Side-chain changes in a minibinder for a Paenibacillus Hpt domain-containing protein

The target is an Hpt domain-containing protein from an unclassified Paenibacillus.

Target sequence: MWGNKTELYHRILRLFVQNHAETAVKIREALQADDIKKAILLVHTLKGIASNIGAIDISSSAYVLQVAMDETILDSQSNYEQLESKLTEVNRKLEGVLAAIDNYMR

Starting binder sequence: NNSSSSSKDFMETFAMDNKIMLQLLQEIIEESKDNPEKREEEIEDVFEFFRPPLVDLADYYGETEEEAKELAKKLIELLQ

Computed backbone of the complex, before any changes:
């Protein structure tokens, strides 16, 4: 029984890697295709799961990107340069966590 | 507030935001068909780990946490 909580956590981390290793790429592709609704959904999903696993830096940077996307829609301005900068920060944090998980799971 | 379309939109967003929780529950249910005691223990551990989204689900529907757990399990069946 003591080992099943550790096993559960490992399963959660494996699913996180499986589902989100390419999430920043998918967000960028959605933005490049002007599919803002898909991009917002992907960011919202990443924010939620990152918060749940305790990856606060990812969750915070995803929230910043989410707010910027919402403002872009409301203002009808195509300031994707600002979005790309915030997405790059999200990706940097995500790559760091994915590398940490890989090292931990060895 | 009287639109079933609003409730459907909430549930779709909830499922996307909590995809990992739902995938994990689905895997546990499939993997533990032969061992219901282990299945229920693992499911409770998942719900404890993901308690904040369960509270959100319960609050949205005016349900208890136990009722929200049952709703989450039913959502997995519907996603099959």
């Amino acid at each position: 029984m003591w080992g099943n909580k550790t096993e559960l956590y490992h399963r959660i981390l494996r699913l996180f890697v499986q589902n989100h290793a390419e999430t920043a790429v998918k967000i960028r592709e959605a933005l490049q295709a002007d599919d803002i609704k898909k991009a917002i959904l992907l960011v919202h999903t990443l924010k939620g799961i990152a918060s749940n696993i305790g990856a606060i830096d990812i969750s915070s940077s995803a929230y910043v990107l989410q707010v910027a996307m919402d403002e872009t829609i409301l203002d009808s301005q195509s300031n994707y340069e600002q979005l790309e900068s915030k997405l790059t920060e999200v990706n940097r944090k995500l790559e760091g966590v994915l590398a940490a998980i890989d090292n931990y799971m060895r | 507030n009287n639109s079933s379309s609003s409730s459907k939109d909430f549930m779709e967003t909830f499922a996307m935001d909590n995809k990992i929780m739902l995938q994990l529950l689905q895997e546990i249910i499939e993997e533990s068909k032969d061992n219901p005691e282990k299945r229920e223990e693992e499911i409770e551990d998942v719900f404890e780990f993901f308690r904040p989204p369960l509270v959100d689900l319960a609050d949205y529907y005016g349900e208890t946490e136990e009722e929200a757990k049952e709703l989450a399990k039913k959502l997995i069946e519907l996603l099959q």

All structures and binding effects described here are computed predictions, not measurements.

1. The first round combines Leu24Glu, Glu42Gln and Asp45Glu in the starting binder. Leu24 lies against target Leu8, Arg11, Ile12 and Leu15, Glu42 forms a salt bridge with target Arg11, and Asp45 touches target Lys5. With these changes, the binder is predicted to bind far less tightly. No reliable complex emerges, possibly because a charge enters a largely nonpolar patch. The starting design remains the template for further changes.

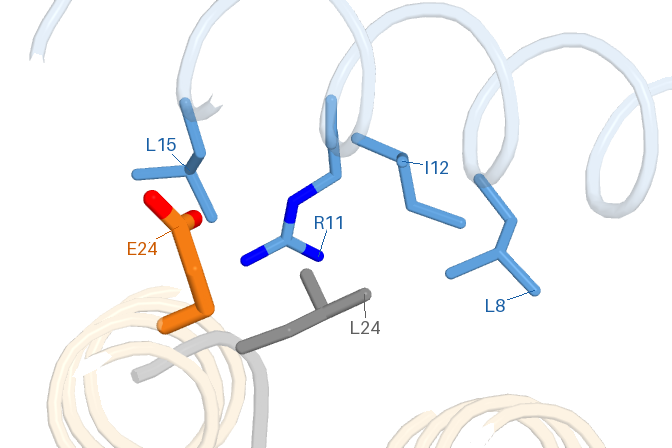
Leu24Glu on the earlier pose near target Leu8, Arg11, Ile12 and Leu15, with the old side chain gray, the new orange and the target blue. These views use one predicted model apiece and draw its polar contacts as dashes; the description keeps to bonds found in a majority of the models.

2. Phe49Trp alters a residue of the binder's second helix that contacts target Tyr9, Ile12 and Asn52. Once it is in place, the modelled binder holds the target more tightly. Tryptophan keeps those contacts, reaches target Leu8 and hydrogen-bonds to Asn52, so its larger ring and polar nitrogen probably both help. This variant becomes the template.

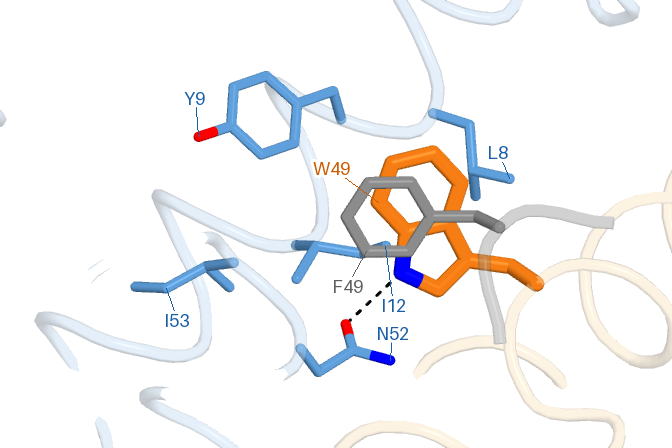
Phe49Trp with target Leu8, Tyr9, Ile12 and Asn52.

3. Thr13Ile, Pro53Ile and Tyr60Gln come together. Thr13 grazes target Leu41, while Pro53 and Tyr60 make no lasting target contact. Per the model, binding moves upward. Binder Ile53 now rests on target Gly48, Ile49 and Asn52, while the other two positions gain nothing. Covering the space over a glycine and removing a helix proline are plausible reasons, though neither is isolated. All three changes enter the template.

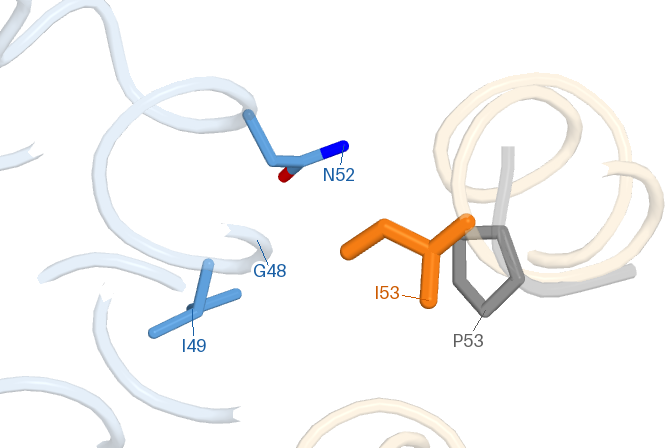
Pro53Ile with target Gly48, Ile49 and Asn52, the old binder laid onto the new pose.

4. This round makes Glu31Ala, Glu41Gly and Trp49Glu. Glu31 pairs with target Arg11, and Glu41 has no steady partner. Trp49 in the present template touches target Trp2, Leu8, Tyr9, Ile12 and Asn52, with hydrogen bonds to the last, one involving backbone. With these changes, predicted binding is weaker. Glu49 keeps only target Ile12, and new contacts from binder Ala31, Leu24, Ile28 and Glu42 to target Met1 or Trp2 apparently cannot offset the lost ring and salt bridge. The template stands.

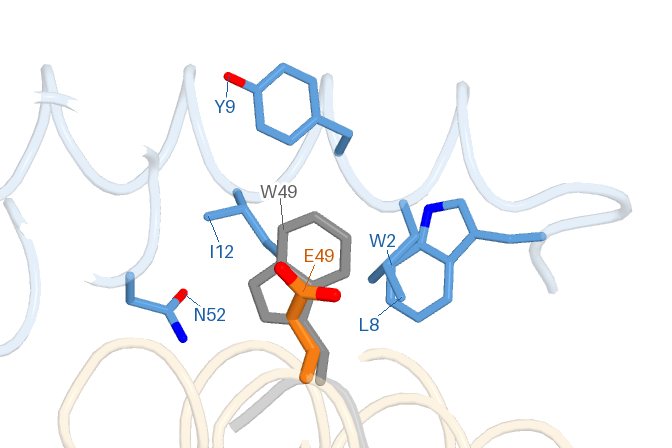
Trp49Glu with target Trp2, Leu8, Tyr9, Ile12 and Asn52.

5. Asp59Lys reverses the charge at a second-helix position with no stable target contact. Once it is made, the binder is expected to bind about as before. The lysine finds no partner either, which probably explains the indifference. The change is not kept.

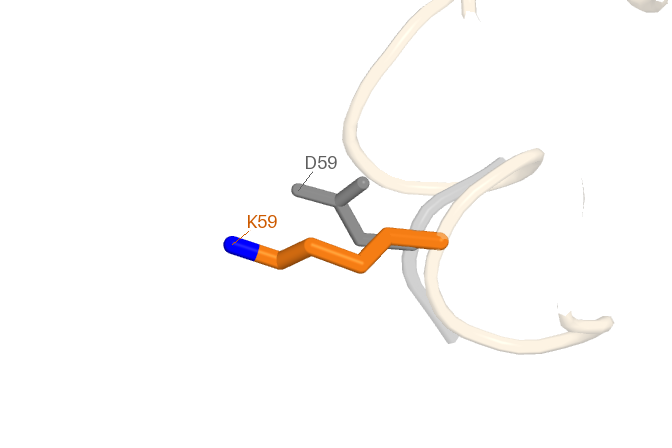
Asp59Lys, with no target residue close enough to draw.

6. Lys19Gln, Glu48Asp and Phe50Tyr are applied. Lys19 lies on target Asn19, Glu48 brushes target Trp2, and Phe50 sits against target Ile12 and Asn52. In the model, binding moves sharply downward. Gln19 and Asp48 lose touch with the target, and Tyr50 only skims its partners. The added hydroxyl may fit poorly beside Ile12, but its share of the loss is unknown. The template is retained.

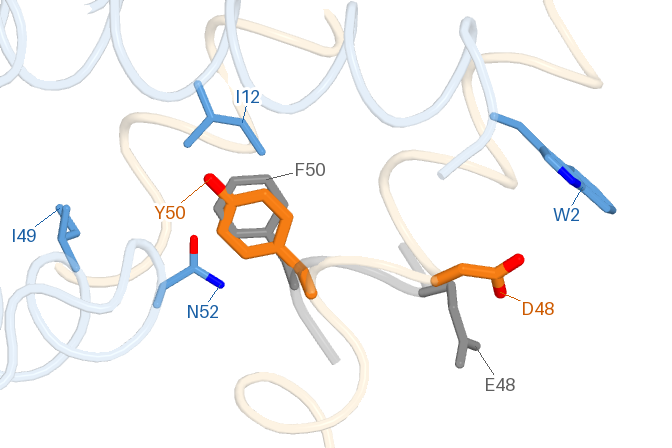
Phe50Tyr and Glu48Asp with target Trp2, Ile12, Ile49 and Asn52.

7. Asp17Leu replaces a first-helix residue that hydrogen-bonds to target His44 and Thr45. With Asp17Leu, the binder appears in the model to bind less tightly. Leucine touches target Leu41, His44 and Thr45 but offers no hydrogen bond. A bulky nonpolar group probably suits this partly polar surface poorly, and Asp17 stays.

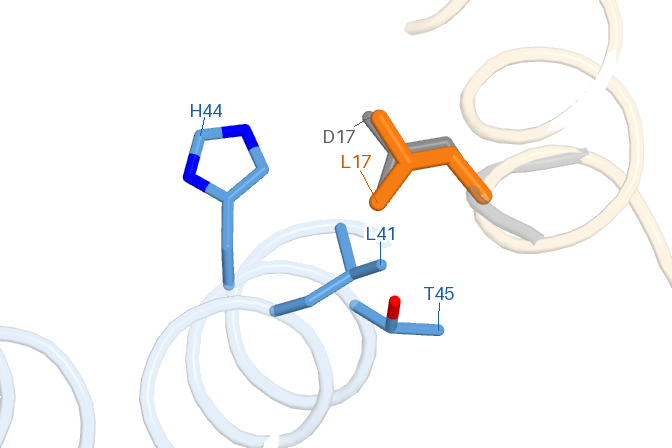
Asp17Leu with target Leu41, His44 and Thr45.

8. Leu24Lys, Asp45Glu and Phe50Val are combined. Leu24 covers target Leu8, Arg11, Ile12 and Leu15, Asp45 now touches target Trp2, and Phe50 meets target Ile12 and Asn52. Once these are introduced, the binder is predicted to bind much more loosely. Its placement becomes uncertain, perhaps because two nonpolar contacts with Ile12 are disturbed at once and lysine brings a like charge toward Arg11. None is carried forward.

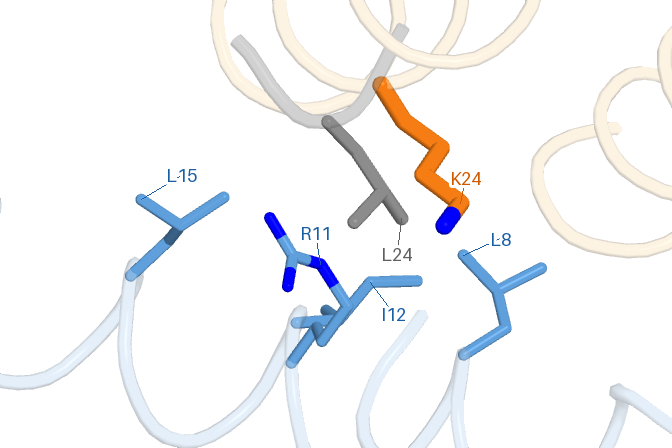
Leu24Lys with target Leu8, Arg11, Ile12 and Leu15.

9. Leu24Asp, Glu27Pro and Glu31Asn alter one face of the first helix, where Leu24 meets the patch around target Ile12 and both glutamates form salt bridges with target Arg11. Computed binding moves steeply downward, with no dependable pose. Lost nonpolar packing, lost charge pairing and a helix-breaking proline could each contribute. The template is unchanged.

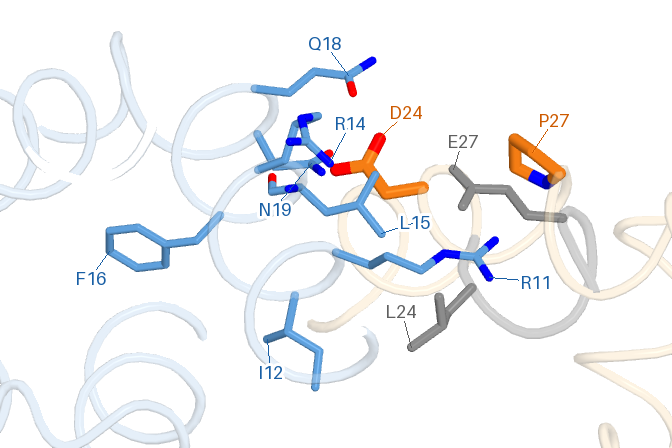
Leu24Asp and Glu27Pro on the earlier pose, with target Arg11, Ile12, Leu15 and Asn19.

10. Asp9Ala removes a first-helix charge that has no persistent target contact. With Asp9Ala, the binder is predicted to bind about as tightly. Alanine also stays clear of the target, and a new contact between binder Met16 and target Leu42 brings no evident benefit. Asp9 is retained.

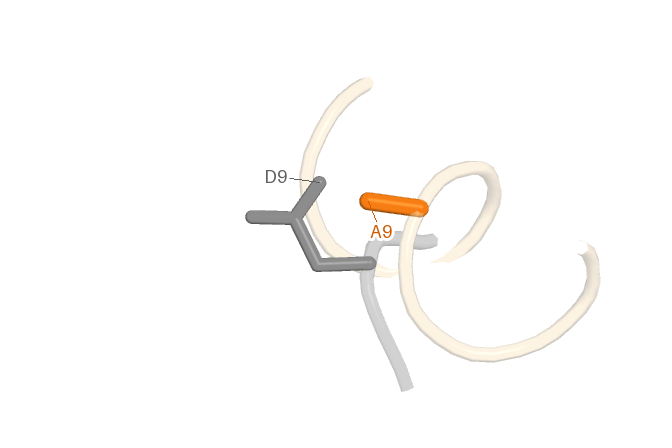
Asp9Ala, with no target residue near enough to show.

11. This round makes Gln23Asn, Asp45Tyr and Trp49Asn. Gln23 touches target Leu15 and hydrogen-bonds to target Asn19, Asp45 meets target Trp2, and Trp49 spans the site around target Tyr9, Ile12 and Asn52. Once they are made, modelled binding is far looser and no convincing complex forms. Losing the large ring is a likely contributor, in line with rounds 2 and 4. The variant is set aside.

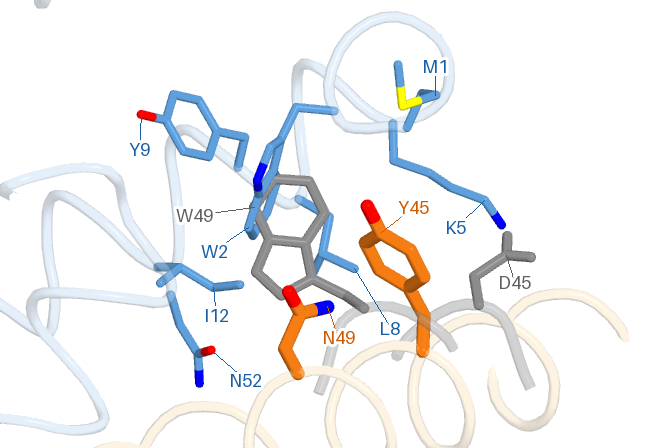
Trp49Asn and Asp45Tyr with target Trp2, Leu8, Tyr9, Ile12 and Asn52.

12. Asp17Ser shortens the residue that hydrogen-bonds to target His44 and Thr45. Per the model, binding moves neither clearly up nor down. Serine makes only glancing contact with target Leu41 and Thr45. The hydrogen bonds thus seem dispensable, and the cost in round 7 more likely reflects leucine's bulk or nonpolar character. The template keeps Asp17.

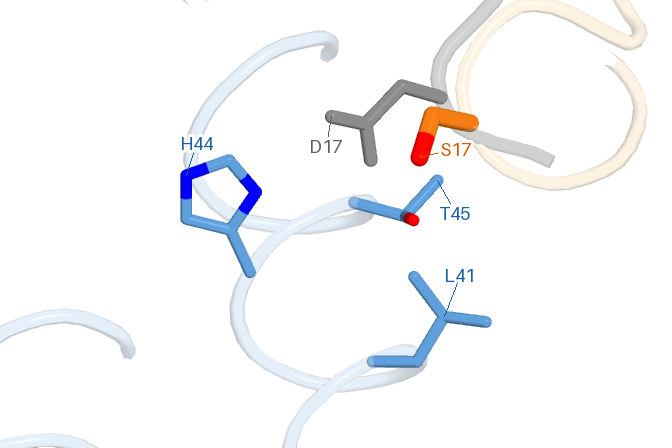
Asp17Ser with target Leu41, His44 and Thr45.

13. Asp17Leu, Leu24Met and Glu31Asp affect, respectively, the hydrogen bonds to target His44 and Thr45, the packing around target Ile12, and a salt bridge to target Arg11. With this set, the binder is expected to bind far less tightly, and its pose is unresolved. Asp17Leu alone costs less, so the flexible methionine, the shorter acid or both probably add to the loss. The template stands.

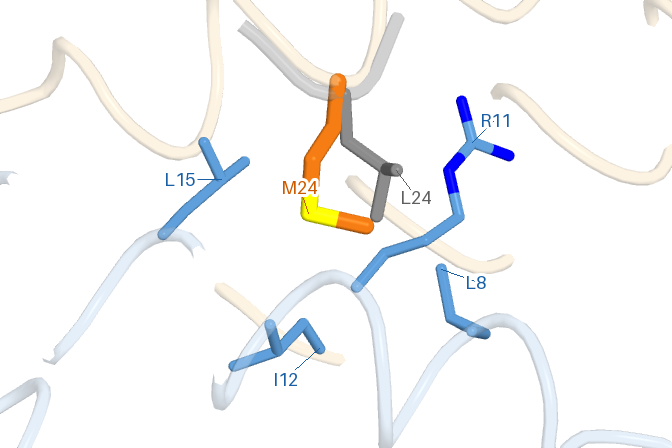
Leu24Met with target Leu8, Arg11, Ile12 and Leu15.

14. Glu27Gln neutralizes one of the binder's salt bridges to target Arg11. Once it is in place, the binder is predicted to bind much as before. Glutamine hydrogen-bonds to the same arginine, so a charge seems unnecessary here, perhaps because binder Glu31 still supplies one. The change is not adopted.

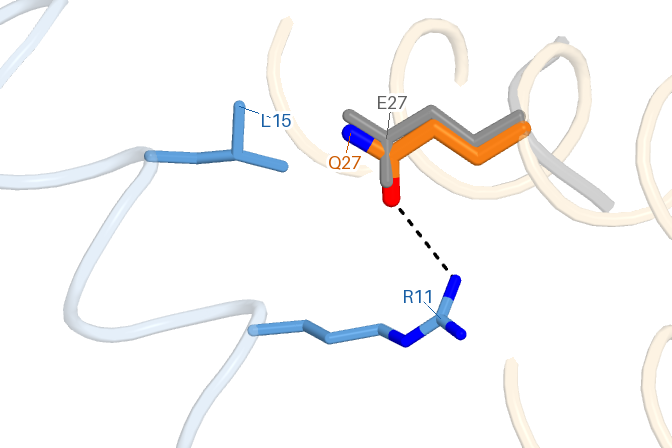
Glu27Gln with target Arg11 and Leu15.

15. Gln23Asn, Glu27Tyr and Glu41Leu come together. Gln23 contacts target Leu15 and Asn19, Glu27 pairs with target Arg11, and Glu41 has no regular target contact. Modelled binding moves far downward, leaving no trustworthy pose. Since the charge at 27 appears expendable, crowding by tyrosine or the shorter reach of Asn23 may matter more, though no contacts are available to confirm this. The template is retained.

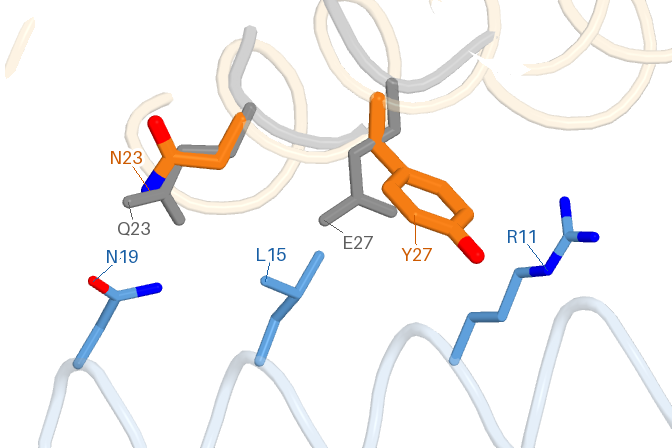
Gln23Asn and Glu27Tyr with target Arg11, Leu15 and Asn19.

16. Met16Ser, Asp17Leu and Trp49Phe are applied. Met16 rests on target Leu41, Asp17 bonds to target His44 and Thr45, and Trp49 reaches from target Trp2 to Asn52. With these changes, predicted binding is much weaker. Ser16 scarcely reaches Leu41, and Leu17 lies on Leu41 and Thr45 without hydrogen bonds. Phe49 loses Trp2, Leu8 and one bond to Asn52, keeping the backbone one. The penalties implied by rounds 2 and 7 probably accumulate, and none of these changes is kept.

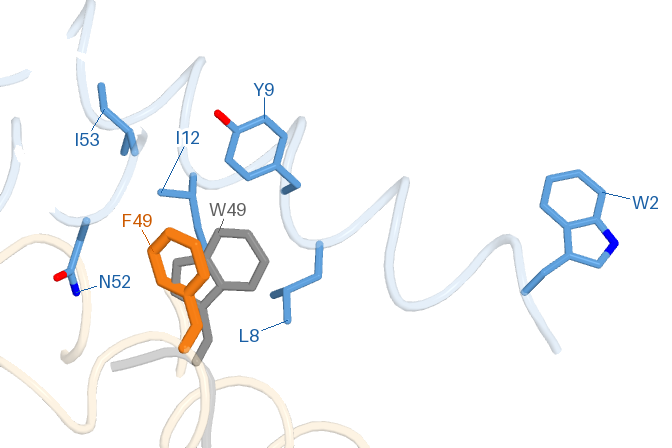
Trp49Phe with target Trp2, Leu8, Tyr9, Ile12 and Asn52.

17. This round makes Gln23Val, Leu24Phe and Ile53Glu. Gln23 meets target Leu15 and Asn19, Leu24 the patch around target Ile12, and Ile53 target Gly48, Ile49 and Asn52. Once they are introduced, computed binding is far looser, with no well-defined complex. Valine's side chain cannot hydrogen-bond, phenylalanine may be too large, and glutamate would put charge on a mostly nonpolar surface. These effects cannot be separated, and the template stands.

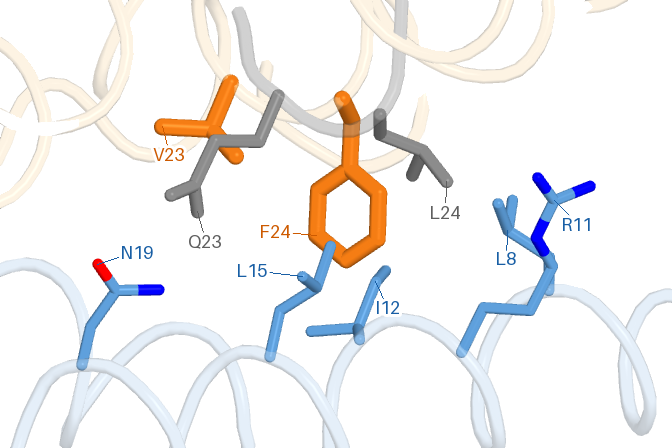
Leu24Phe and Gln23Val on the earlier pose, with target Leu8, Ile12, Leu15 and Asn19.

18. Lys19Pro, Ile20Lys and Glu31Leu fall in the first helix. Lys19 touches target Asn19, Ile20 nestles against target Leu15, Phe16 and Ile49, and Glu31 pairs with target Arg11. Per the model, binding moves sharply downward, and the binder has no credible placement. A charge among nonpolar residues, a mid-helix proline and a lost salt bridge are all possible causes. The variant is dropped.

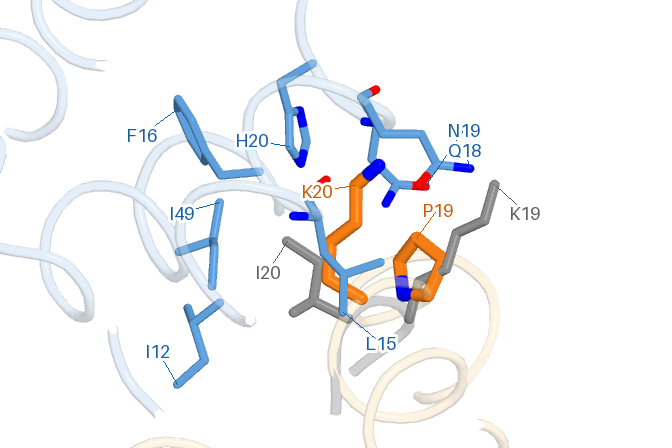
Ile20Lys and Lys19Pro on the earlier pose, with target Leu15, Phe16, Asn19 and Ile49.

19. Glu27Ala removes the acidic group that Glu27 presents to target Arg11. With Glu27Ala, the binder is predicted to bind about as tightly. Alanine hardly touches the arginine, while binder Met16 gains contact with target Leu42. Together with round 14, this suggests that position 27 contributes little directly. The template keeps Glu27.

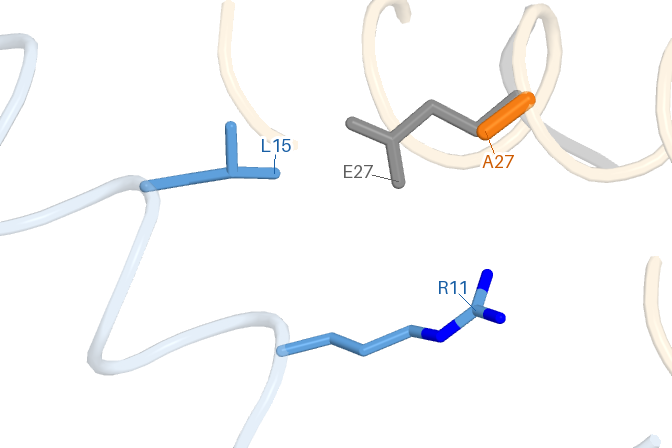
Glu27Ala with target Arg11 and Leu15.

The best design is the template from round 3, carrying Thr13Ile, Phe49Trp, Pro53Ile and Tyr60Gln. It is predicted to bind far better than the starting design, with a confidently modelled interface.

Final binder sequence: NNSSSSSKDFMEIFAMDNKIMLQLLQEIIEESKDNPEKREEEIEDVFEWFRPILVDLADQYGETEEEAKELAKKLIELLQ

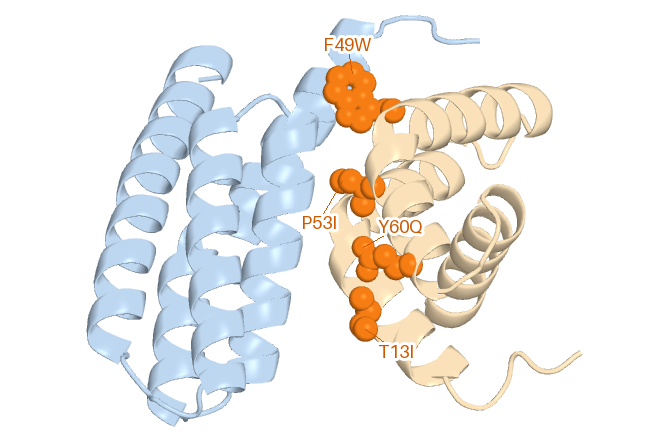
The final complex, with the target pale blue, the binder pale orange and side chains that differ from the start as orange spheres.

For this target, the predictions favor nonpolar coverage of the helical surface around its Leu8, Ile12, Leu15, Phe16 and Ile49. The clearest preference is for tryptophan at binder position 49, where it packs broadly and hydrogen-bonds to target Asn52. Binder Ile20, Leu24, Phe50 and Ile53 complete this core, although the evidence for each comes from combined changes. Every variant replacing Leu24 fares far worse, even those with methionine or phenylalanine.

Around the core, the predictions support keeping binder Met16 on target Leu41, Gln23 within reach of target Asn19, and Glu31 beside target Arg11, again without isolated tests. Binder position 17 accepts a small polar residue, aspartate or serine, but disfavors leucine. Position 27 tolerates glutamate, glutamine or alanine, and the changes tried at 9 and 59 make little difference. The modelled results argue against charges in the nonpolar core, smaller side chains at 49 and 50, and prolines within the contacting helices.